# An antibody Fv against a DUF357 helical surface

A helical surface that mixes acidic and basic side chains with exposed hydrophobic ones poses an awkward chemical problem. A binder has to cover the greasy parts while compensating each charge it pulls away from water. The target here was a DUF357 domain-containing protein from unclassified Candidatus Micrarchaeota. Every structure and outcome described below was computed, and none was measured.

Target sequence: MADKVAETRIKKDIVEFDLKYPKIVKRAGKRYGEILDLALRYRKDTEFFLEKKDYITAFGAINYGFGLMDAVEKIVEIEKR

Starting Fv: VH: EVQLVESGGGLVQPGGSLRLSCAASGFTVSNEYMSWVRQAPGKGLEWVATITQLSSRKYYLDSVKGRFTISRDSSKNTLYLQMNSLRAEDTAVYYCAPEYLSGFEYWGQGTLVTVSS VL: DIQMTQSPSSLSASVGDRVTITCKASQNITVYLAWYQQKPGKAPKTLIYLAAFLQTGVPSRFSGSGSGTDFTLTISSLQPEDFATYFCLQSIRYTQTFGQGTKVEIK

Predicted structure:
Amino acid sequence: MADKVAETRIKKDIVEFDLKYPKIVKRAGKRYGEILDLALRYRKDTEFFLEKKDYITAFGAINYGFGLMDAVEKIVEIEKR
Amino acid sequence: EVQLVESGGGLVQPGGSLRLSCAASGFTVSNEYMSWVRQAPGKGLEWVATITQLSSRKYYLDSVKGRFTISRDSSKNTLYLQMNSLRAEDTAVYYCAPEYLSGFEYWGQGTLVTVSS
Amino acid sequence: DIQMTQSPSSLSASVGDRVTITCKASQNITVYLAWYQQKPGKAPKTLIYLAAFLQTGVPSRFSGSGSGTDFTLTISSLQPEDFATYFCLQSIRYTQTFGQGTKVEIK
Repeated sequence: MADKVAETRIKKDIVEFDLKYPKIVKRAGKRYGEILDLALRYRKDTEFFLEKKDYITAFGAINYGFGLMDAVEKIVEIEKR
Repeated sequence: EVQLVESGGGLVQPGGSLRLSCAASGFTVSNEYMSWVRQAPGKGLEWVATITQLSSRKYYLDSVKGRFTISRDSSKNTLYLQMNSLRAEDTAVYYCAPEYLSGFEYWGQGTLVTVSS
Repeated sequence: DIQMTQSPSSLSASVGDRVTITCKASQNITVYLAWYQQKPGKAPKTLIYLAAFLQTGVPSRFSGSGSGTDFTLTISSLQPEDFATYFCLQSIRYTQTFGQGTKVEIK
């Protein structure tokens, strides 16, 4: 029961990451590529830990990946001011 | 000025072993996801193995799992592929490459492995 | 296992032609697809990453499109140096798969 809920939520987060990620790469350009590459590495790690049923680690990984991506988005917004 | 030089290929009998090396310059191997990709003569490209940064997680093509080991030596800035129990179908040119934004940005010239009686 | 199928396996074209190559994934790979060019005796060269983004130093006549399972590489006006074999690569997971390749030959 709890494992299926965790798995479903993490899979949904991966889908949301994948929808947002190419948009952020387009907006940020190559300047923040190293940070965006790291975010992608955490997204891939999420699937690895999900397959091992390590849901706590998987959830942490996808949230960290979002954090990196969202930080780049915010930096780009600030730079436009 | 990124440079990758693969070495250690050669002729080996089935069941034999080889260790491939990939000496890198212009970047730090331990900071990157590093991969081996092979190409049999006249055939397409085939991903073989990847080692992640720091945690050193390792991923393998199913057909080489248990026979091949990817590793690195940070002090020499060098990636390795230990190939055991070699088979004829392992005959290929082997390239090393760092992964960046879900692709292989730089490639070496490759080293040929021939597995033949 | 995610299988990648390229179409066509080969094509003949003239300088100046518009060329399209397709790659189909057996599963949804969202945008985690790259395109490579390889000339005989040479290592592959990256053209496109994340389905649509042009690698540094690659001419703008190359473009990529698609998401999900269907992807296209387009060369808007074929040049003599573009006669090569082209591969797609899926990398949605750490286990990766190349397409079988598309050979572009001079007509």

Numbering runs sequentially along each chain, without an antibody scheme. Binder residues are marked VH or VL, and unmarked residues belong to the target. Each design was built on and compared with the template, meaning the best design up to that point.

## CDR-H3 and its neighbors

Design 1 changed E to S at VH position 99 and S to Q at VH position 102, both in CDR-H3. The predicted effect on binding was strongly unfavorable. VH E99 had formed a salt bridge with K44, and VH S102 had hydrogen bonded to the same lysine. The new serine only grazed D37 and R41, while the glutamine lay against L40. Leaving K44 without these partners was a likely cost, though hydrogen bonds from VH Y100 to the target backbone also disappeared.

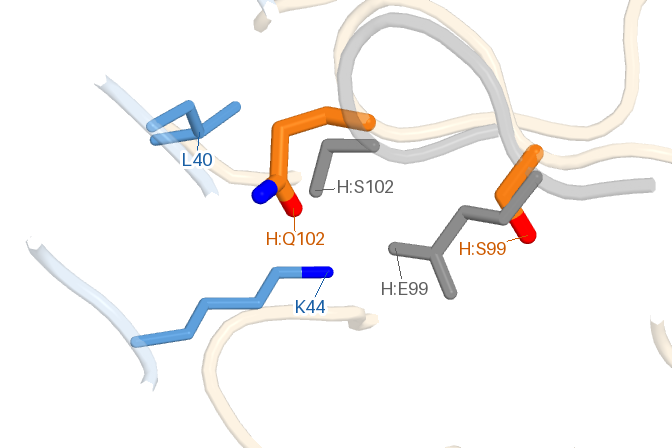
VH E99S and S102Q near target L40 and K44, with old side chains gray, new ones orange and target residues blue. Here and below, any dashes link polar atoms that lie close in one sampled model; the text counts only contacts that most of the models share.

Given S to D at VH position 102 and L to M at VL position 50 (CDR-L2), design 2 was expected to fall short of the template in binding. The aspartate gave up the hydrogen bond to K44 for a salt bridge with K30. The methionine kept the leucine's contacts with Y21 and V25 and added P22. These gains apparently did not offset the losses, which included the bond from VH Y100 to the G33 backbone.

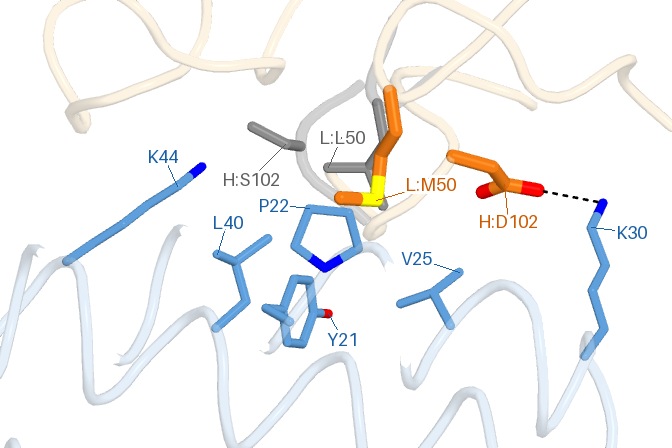
VH S102D and VL L50M with target Y21, P22, V25, K30, L40 and K44.

Design 3 combined R to V at VH position 57 (CDR-H2), L to I at VH position 101 (CDR-H3) and Y to H at VL framework position 49. The predicted outcome was a large loss of binding. The arginine had paired with D45 and rested on F48 and F49, whereas valine reached only F48. Isoleucine kept the backbone hydrogen bond to D37 but traded L36 for Y21 and V25, and histidine lost the tyrosine's faint contact with K30. The broken salt bridge was a plausible cause, but was not tested alone.

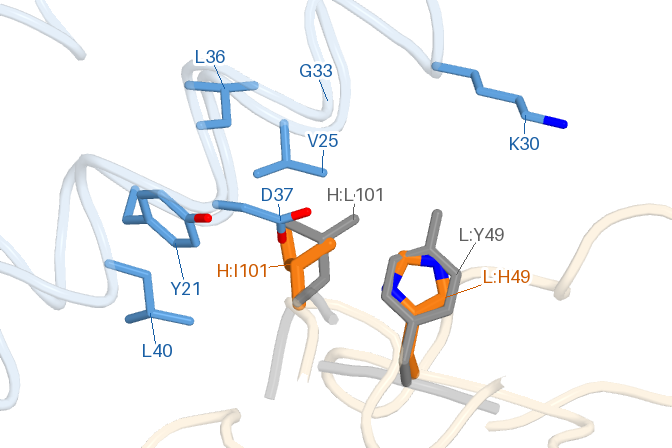
VH L101I and VL Y49H with target Y21, V25, K30, G33, L36, D37 and L40.

When design 4 introduced Y to E at VH position 100 (CDR-H3), S to W at VH position 102 and T to Q at VL position 56 (CDR-L2), the modelled complex was weaker. The tyrosine had lain over G33 and D37 and hydrogen bonded to the backbone of G33 and E34. Glutamate merely brushed R41, perhaps because the acidic E34 and D37 repelled it. Tryptophan left K44 and spread across Y21, V25, K30, G33 and L36, while glutamine lost the threonine's hydrogen bond to K30. A broad new hydrophobic contact evidently did not compensate.

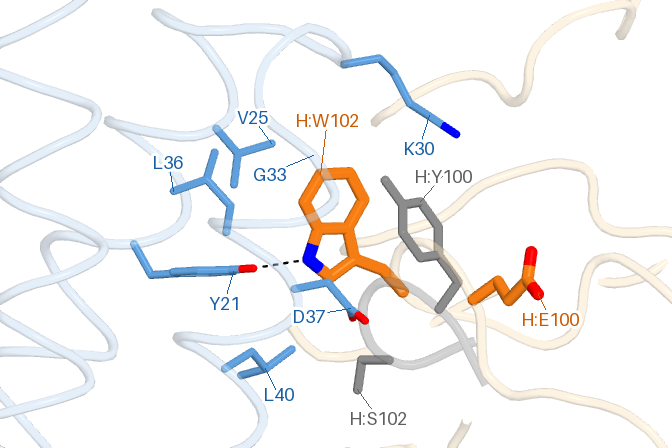
VH Y100E and S102W with target Y21, V25, K30, G33, L36, D37 and L40.

Design 5, with Y to M at VH position 33 (CDR-H1) and L to V at VH position 101, was predicted to be probably a neutral change. Methionine loosened the tyrosine's packing against R41. Valine moved from the L36 and D37 side chains to Y21 and V25, preserving the backbone bond to D37. Several polar contacts to R41 vanished, but VH T52 and VH Q53 found new packing, which may have balanced them.

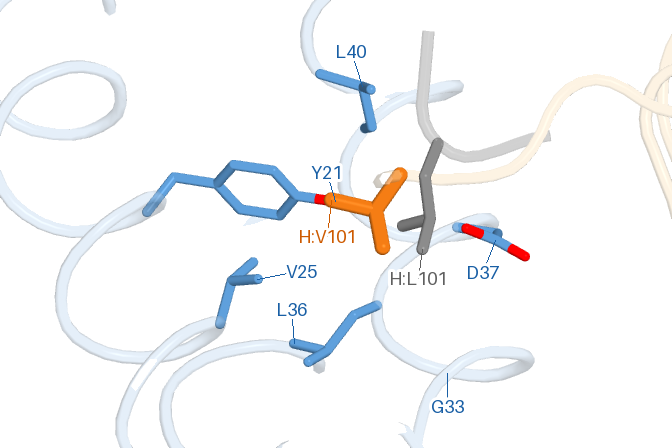
VH L101V with target Y21, V25, G33, L36, D37 and L40.

Design 6 placed Y to R at VH position 100, S to G at VH position 102 and I to V at VL position 92 (CDR-L3). In the prediction, it bound far worse. The original residues had hydrogen bonded to the G33 and E34 backbone, to K44 and to R43, respectively. The variant could not be positioned reliably on the target, so its contacts offered no explanation.

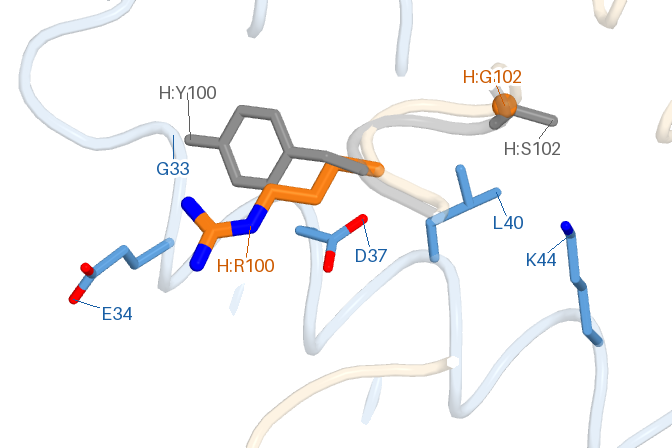
VH Y100R and S102G with target G33, E34, D37, L40 and K44.

## CDR-L1 and the heavy-chain loops

For design 7, E to R at VH position 32 (CDR-H1) and Y to P at VL position 32 (CDR-L1) had an unfavorable predicted effect. The glutamate had bridged to R41 while sitting close to the like-charged D37, and the arginine made no lasting contact. VL Y32 had hydrogen bonded to D18 and lain against D18, L40 and R43. Proline, with neither an aromatic ring nor a hydroxyl, retained only L40, which probably contributed to the decline.

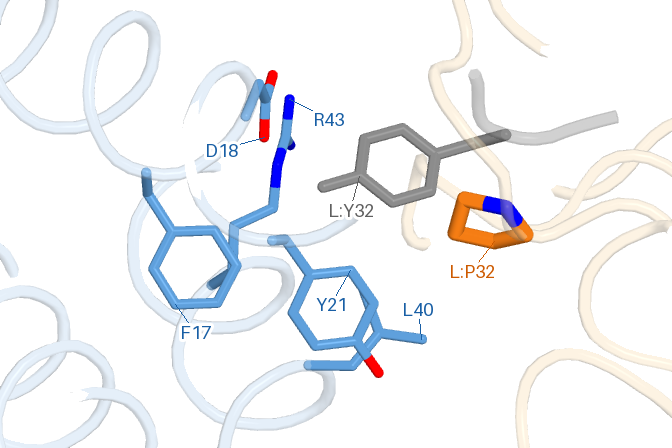
VL Y32P with target F17, D18, Y21, L40 and R43.

With Y to R at VH position 100 and T to R at VL position 30 (CDR-L1), design 8 was expected to fall far below the template. The tyrosine had covered G33 and D37, and the threonine had touched D18. Both arginines thus replaced residues next to target acids, yet no dependable binding mode emerged. Charge matching on paper was not enough, and neither substitution could be singled out.

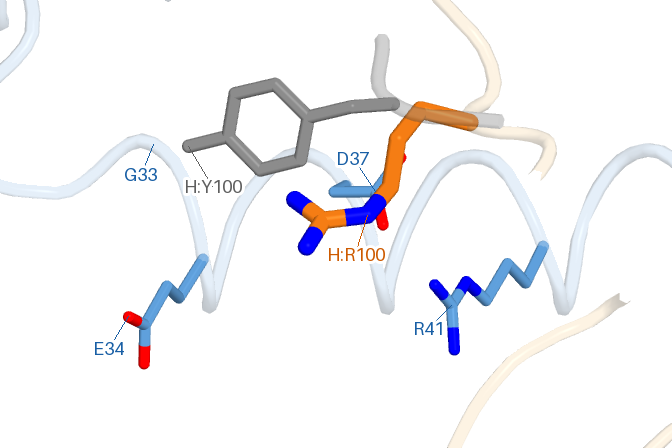
VH Y100R laid onto the earlier design's pose, with target G33, E34, D37 and R41.

Design 9 made Y to M at VH position 33, V to D at VL position 31 (CDR-L1) and R to T at VL position 93 (CDR-L3). The computed result was a loss of binding. Methionine still lay against R41, and aspartate took over the valine's contact with P22, putting a charge beside a nonpolar ring. Threonine could not reproduce the arginine's salt bridge with E47. Since the same methionine had appeared in neutral design 5, the VL substitutions were the likelier causes.

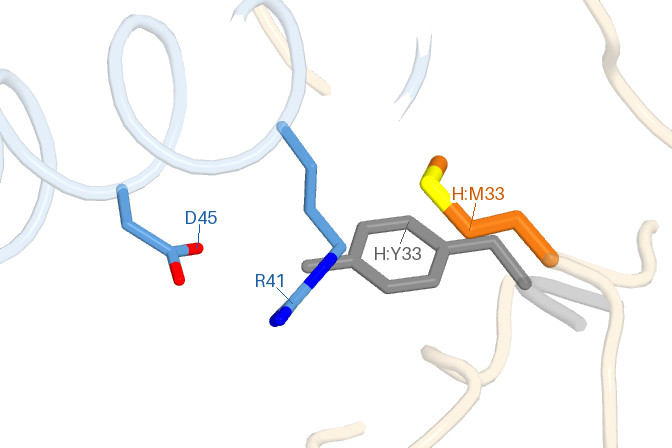
VH Y33M with target R41 and D45.

When Y to K at VH position 100 and S to Y at VH position 102 entered design 10, the modelled complex was about as tight as before. Lysine gave up the backbone hydrogen bonds and scarcely reached D37. The new tyrosine left K44 and settled against K30, while VL Y32 gained Y21. The template's contacts at these two VH positions therefore seemed replaceable, at least in combination.

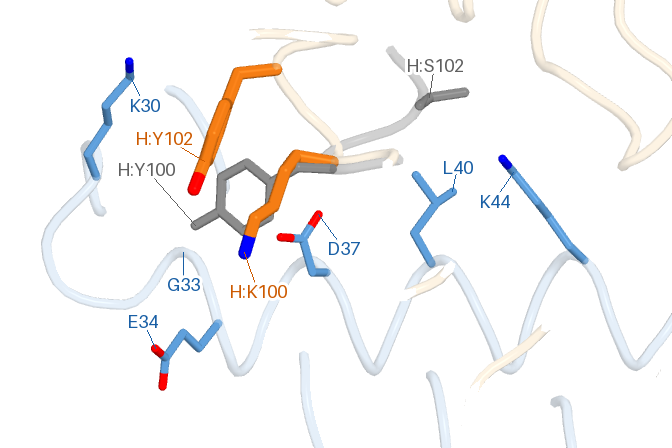
VH Y100K and S102Y with target K30, G33, E34, D37, L40 and K44.

Design 11, carrying L to K at VH position 101 and Y to F at VL position 32, was probably a much worse binder according to the prediction. No trustworthy placement was found, so any cause remained an inference. Lysine put a charge where leucine had met L36 and D37, and phenylalanine lacked the hydroxyl for bonding to D18.

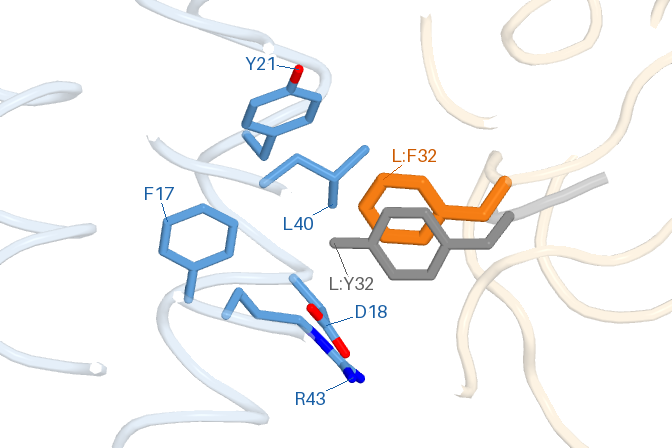
VL Y32F with target F17, D18, Y21, L40 and R43.

Design 12 brought together Q to D at VH position 53 (CDR-H2), E to Q at VH position 99 and T to N at VL position 30. The model suggested much poorer binding. Despite its complementary charge, aspartate hardly touched R41, which VH Q53 had both packed against and hydrogen bonded. Asparagine preserved the contact with D18. Glutamine at VH position 99 made a backbone bond to R41 but lost the K44 salt bridge, a loss shared with design 1.

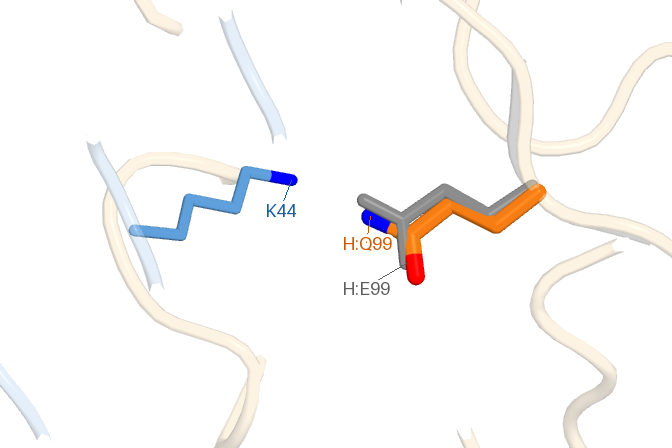
VH E99Q with target K44.

## CDR-L2 and CDR-L3

In design 13, Q to E at VL position 55 (CDR-L2) and Q to Y at VL position 96 (CDR-L3) had a favorable predicted effect on binding. VL Q55 had only skimmed K30, whereas glutamate formed a salt bridge with it. VL T56 lost its hydrogen bond to that lysine, and VH L101 came to rest against it. The tyrosine lightly touched K44 from a previously unengaged position. The new ion pair was the most apparent explanation, although it was not isolated. Both substitutions were carried forward in a new template.

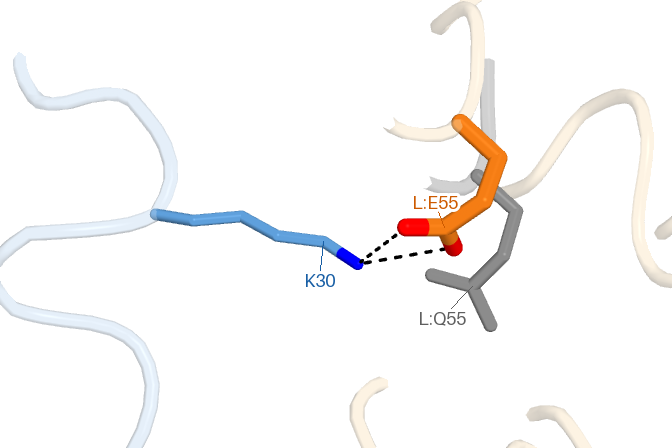
VL Q55E with target K30.

## The heavy-chain loops facing E34 and D37

Given E to R at VH position 32, Y to A at VH position 33 and Y to R at VH position 100, design 14 was expected to surpass that template. VH R32 only brushed D37, so both the R41 salt bridge and the unfavorable pairing of acids were gone. Alanine withdrew from R41. VH R100 gave up the tyrosine's bond to the E34 backbone, but stayed over G33 and formed a salt bridge with D37. VH N31 and VH Q53 gained contacts, while VL Y94 lost hydrogen bonds to R41 and D45.

This part of the binder had become more positive opposite an acidic patch, which may explain the gain. The same arginines had appeared in poorer designs 6, 7 and 8, so their value probably depended on the accompanying residues. All three substitutions were kept in the template.

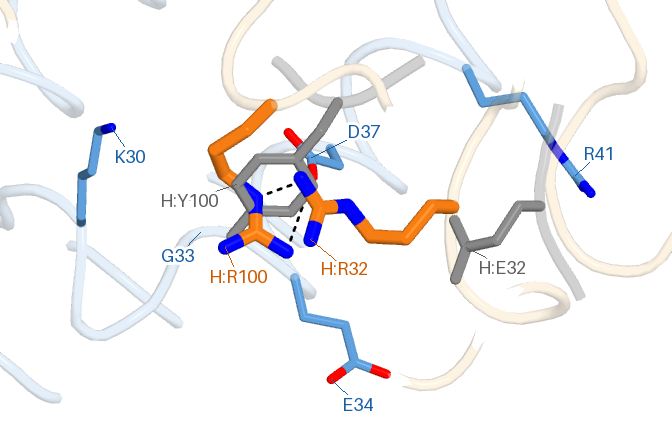
VH E32R and Y100R with target K30, G33, E34, D37 and R41.

Design 15 changed N to D at VH position 31 (CDR-H1) and R to Y at VH position 57. The predicted outcome was a steep loss of binding. Asparagine had hydrogen bonded to E34, whereas aspartate, possibly repelled, made no stable contact. Tyrosine abandoned D45 and F48 and lay against E34, with the Fv docked differently. As in design 3, losing VH R57 accompanied a large decline.

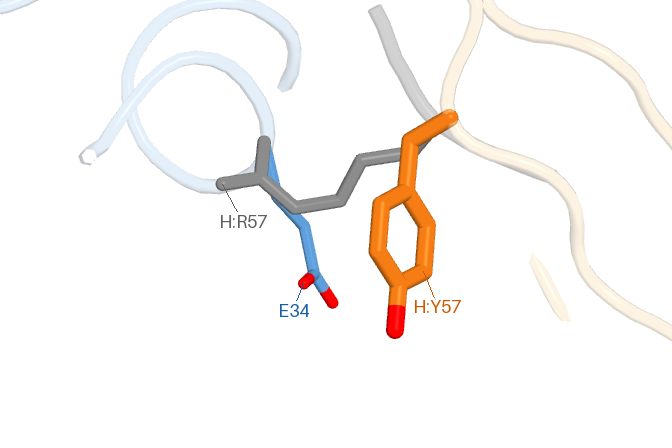
VH R57Y with target E34, the old binder laid onto the new pose.

## The interface as a whole

Design 14 was the best overall, with a confidently modelled interface and far better predicted binding than the starting Fv. It carried VH E32R, Y33A and Y100R together with VL Q55E and Q96Y.

Final Fv: VH: EVQLVESGGGLVQPGGSLRLSCAASGFTVSNRAMSWVRQAPGKGLEWVATITQLSSRKYYLDSVKGRFTISRDSSKNTLYLQMNSLRAEDTAVYYCAPERLSGFEYWGQGTLVTVSS VL: DIQMTQSPSSLSASVGDRVTITCKASQNITVYLAWYQQKPGKAPKTLIYLAAFLETGVPSRFSGSGSGTDFTLTISSLQPEDFATYFCLQSIRYTYTFGQGTKVEIK

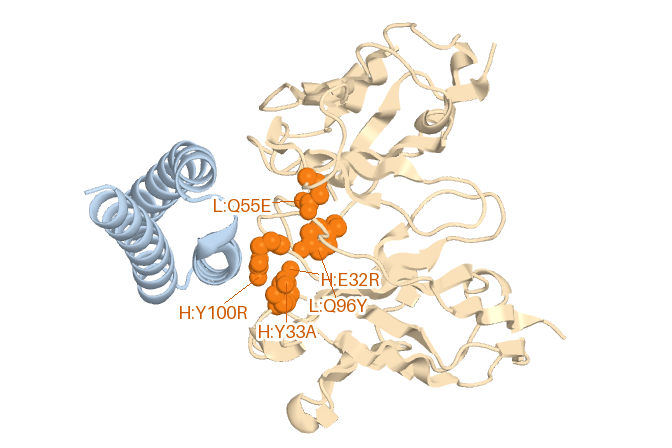
The whole final complex, with the target pale blue, the binder pale orange and side chains that differ from the start as orange spheres.

The predictions favored well-placed charge partners around a hydrophobic patch. Acidic side chains at VH position 99 and VL position 55 met K44 and K30, with VH E105 also bridging to K30. Arginine at VH position 57 met D45 and F48, and arginine at VH position 100 suited D37 in the context of design 14. Neutral polar residues at VH positions 31 and 53 engaged E34 and R41. Nonpolar side chains at VH position 101 and VL positions 31, 50 and 53 covered Y21, P22, V25 and L36, while tyrosine at VL position 32 supplied both a ring for packing and a hydroxyl for D18.

The predictions argued against removing VH E99, VH R57 or VL Y32, placing acids opposite E34 and D37, and putting charges in the nonpolar positions. Because substitutions were always made in groups, these preferences were best supported as combinations.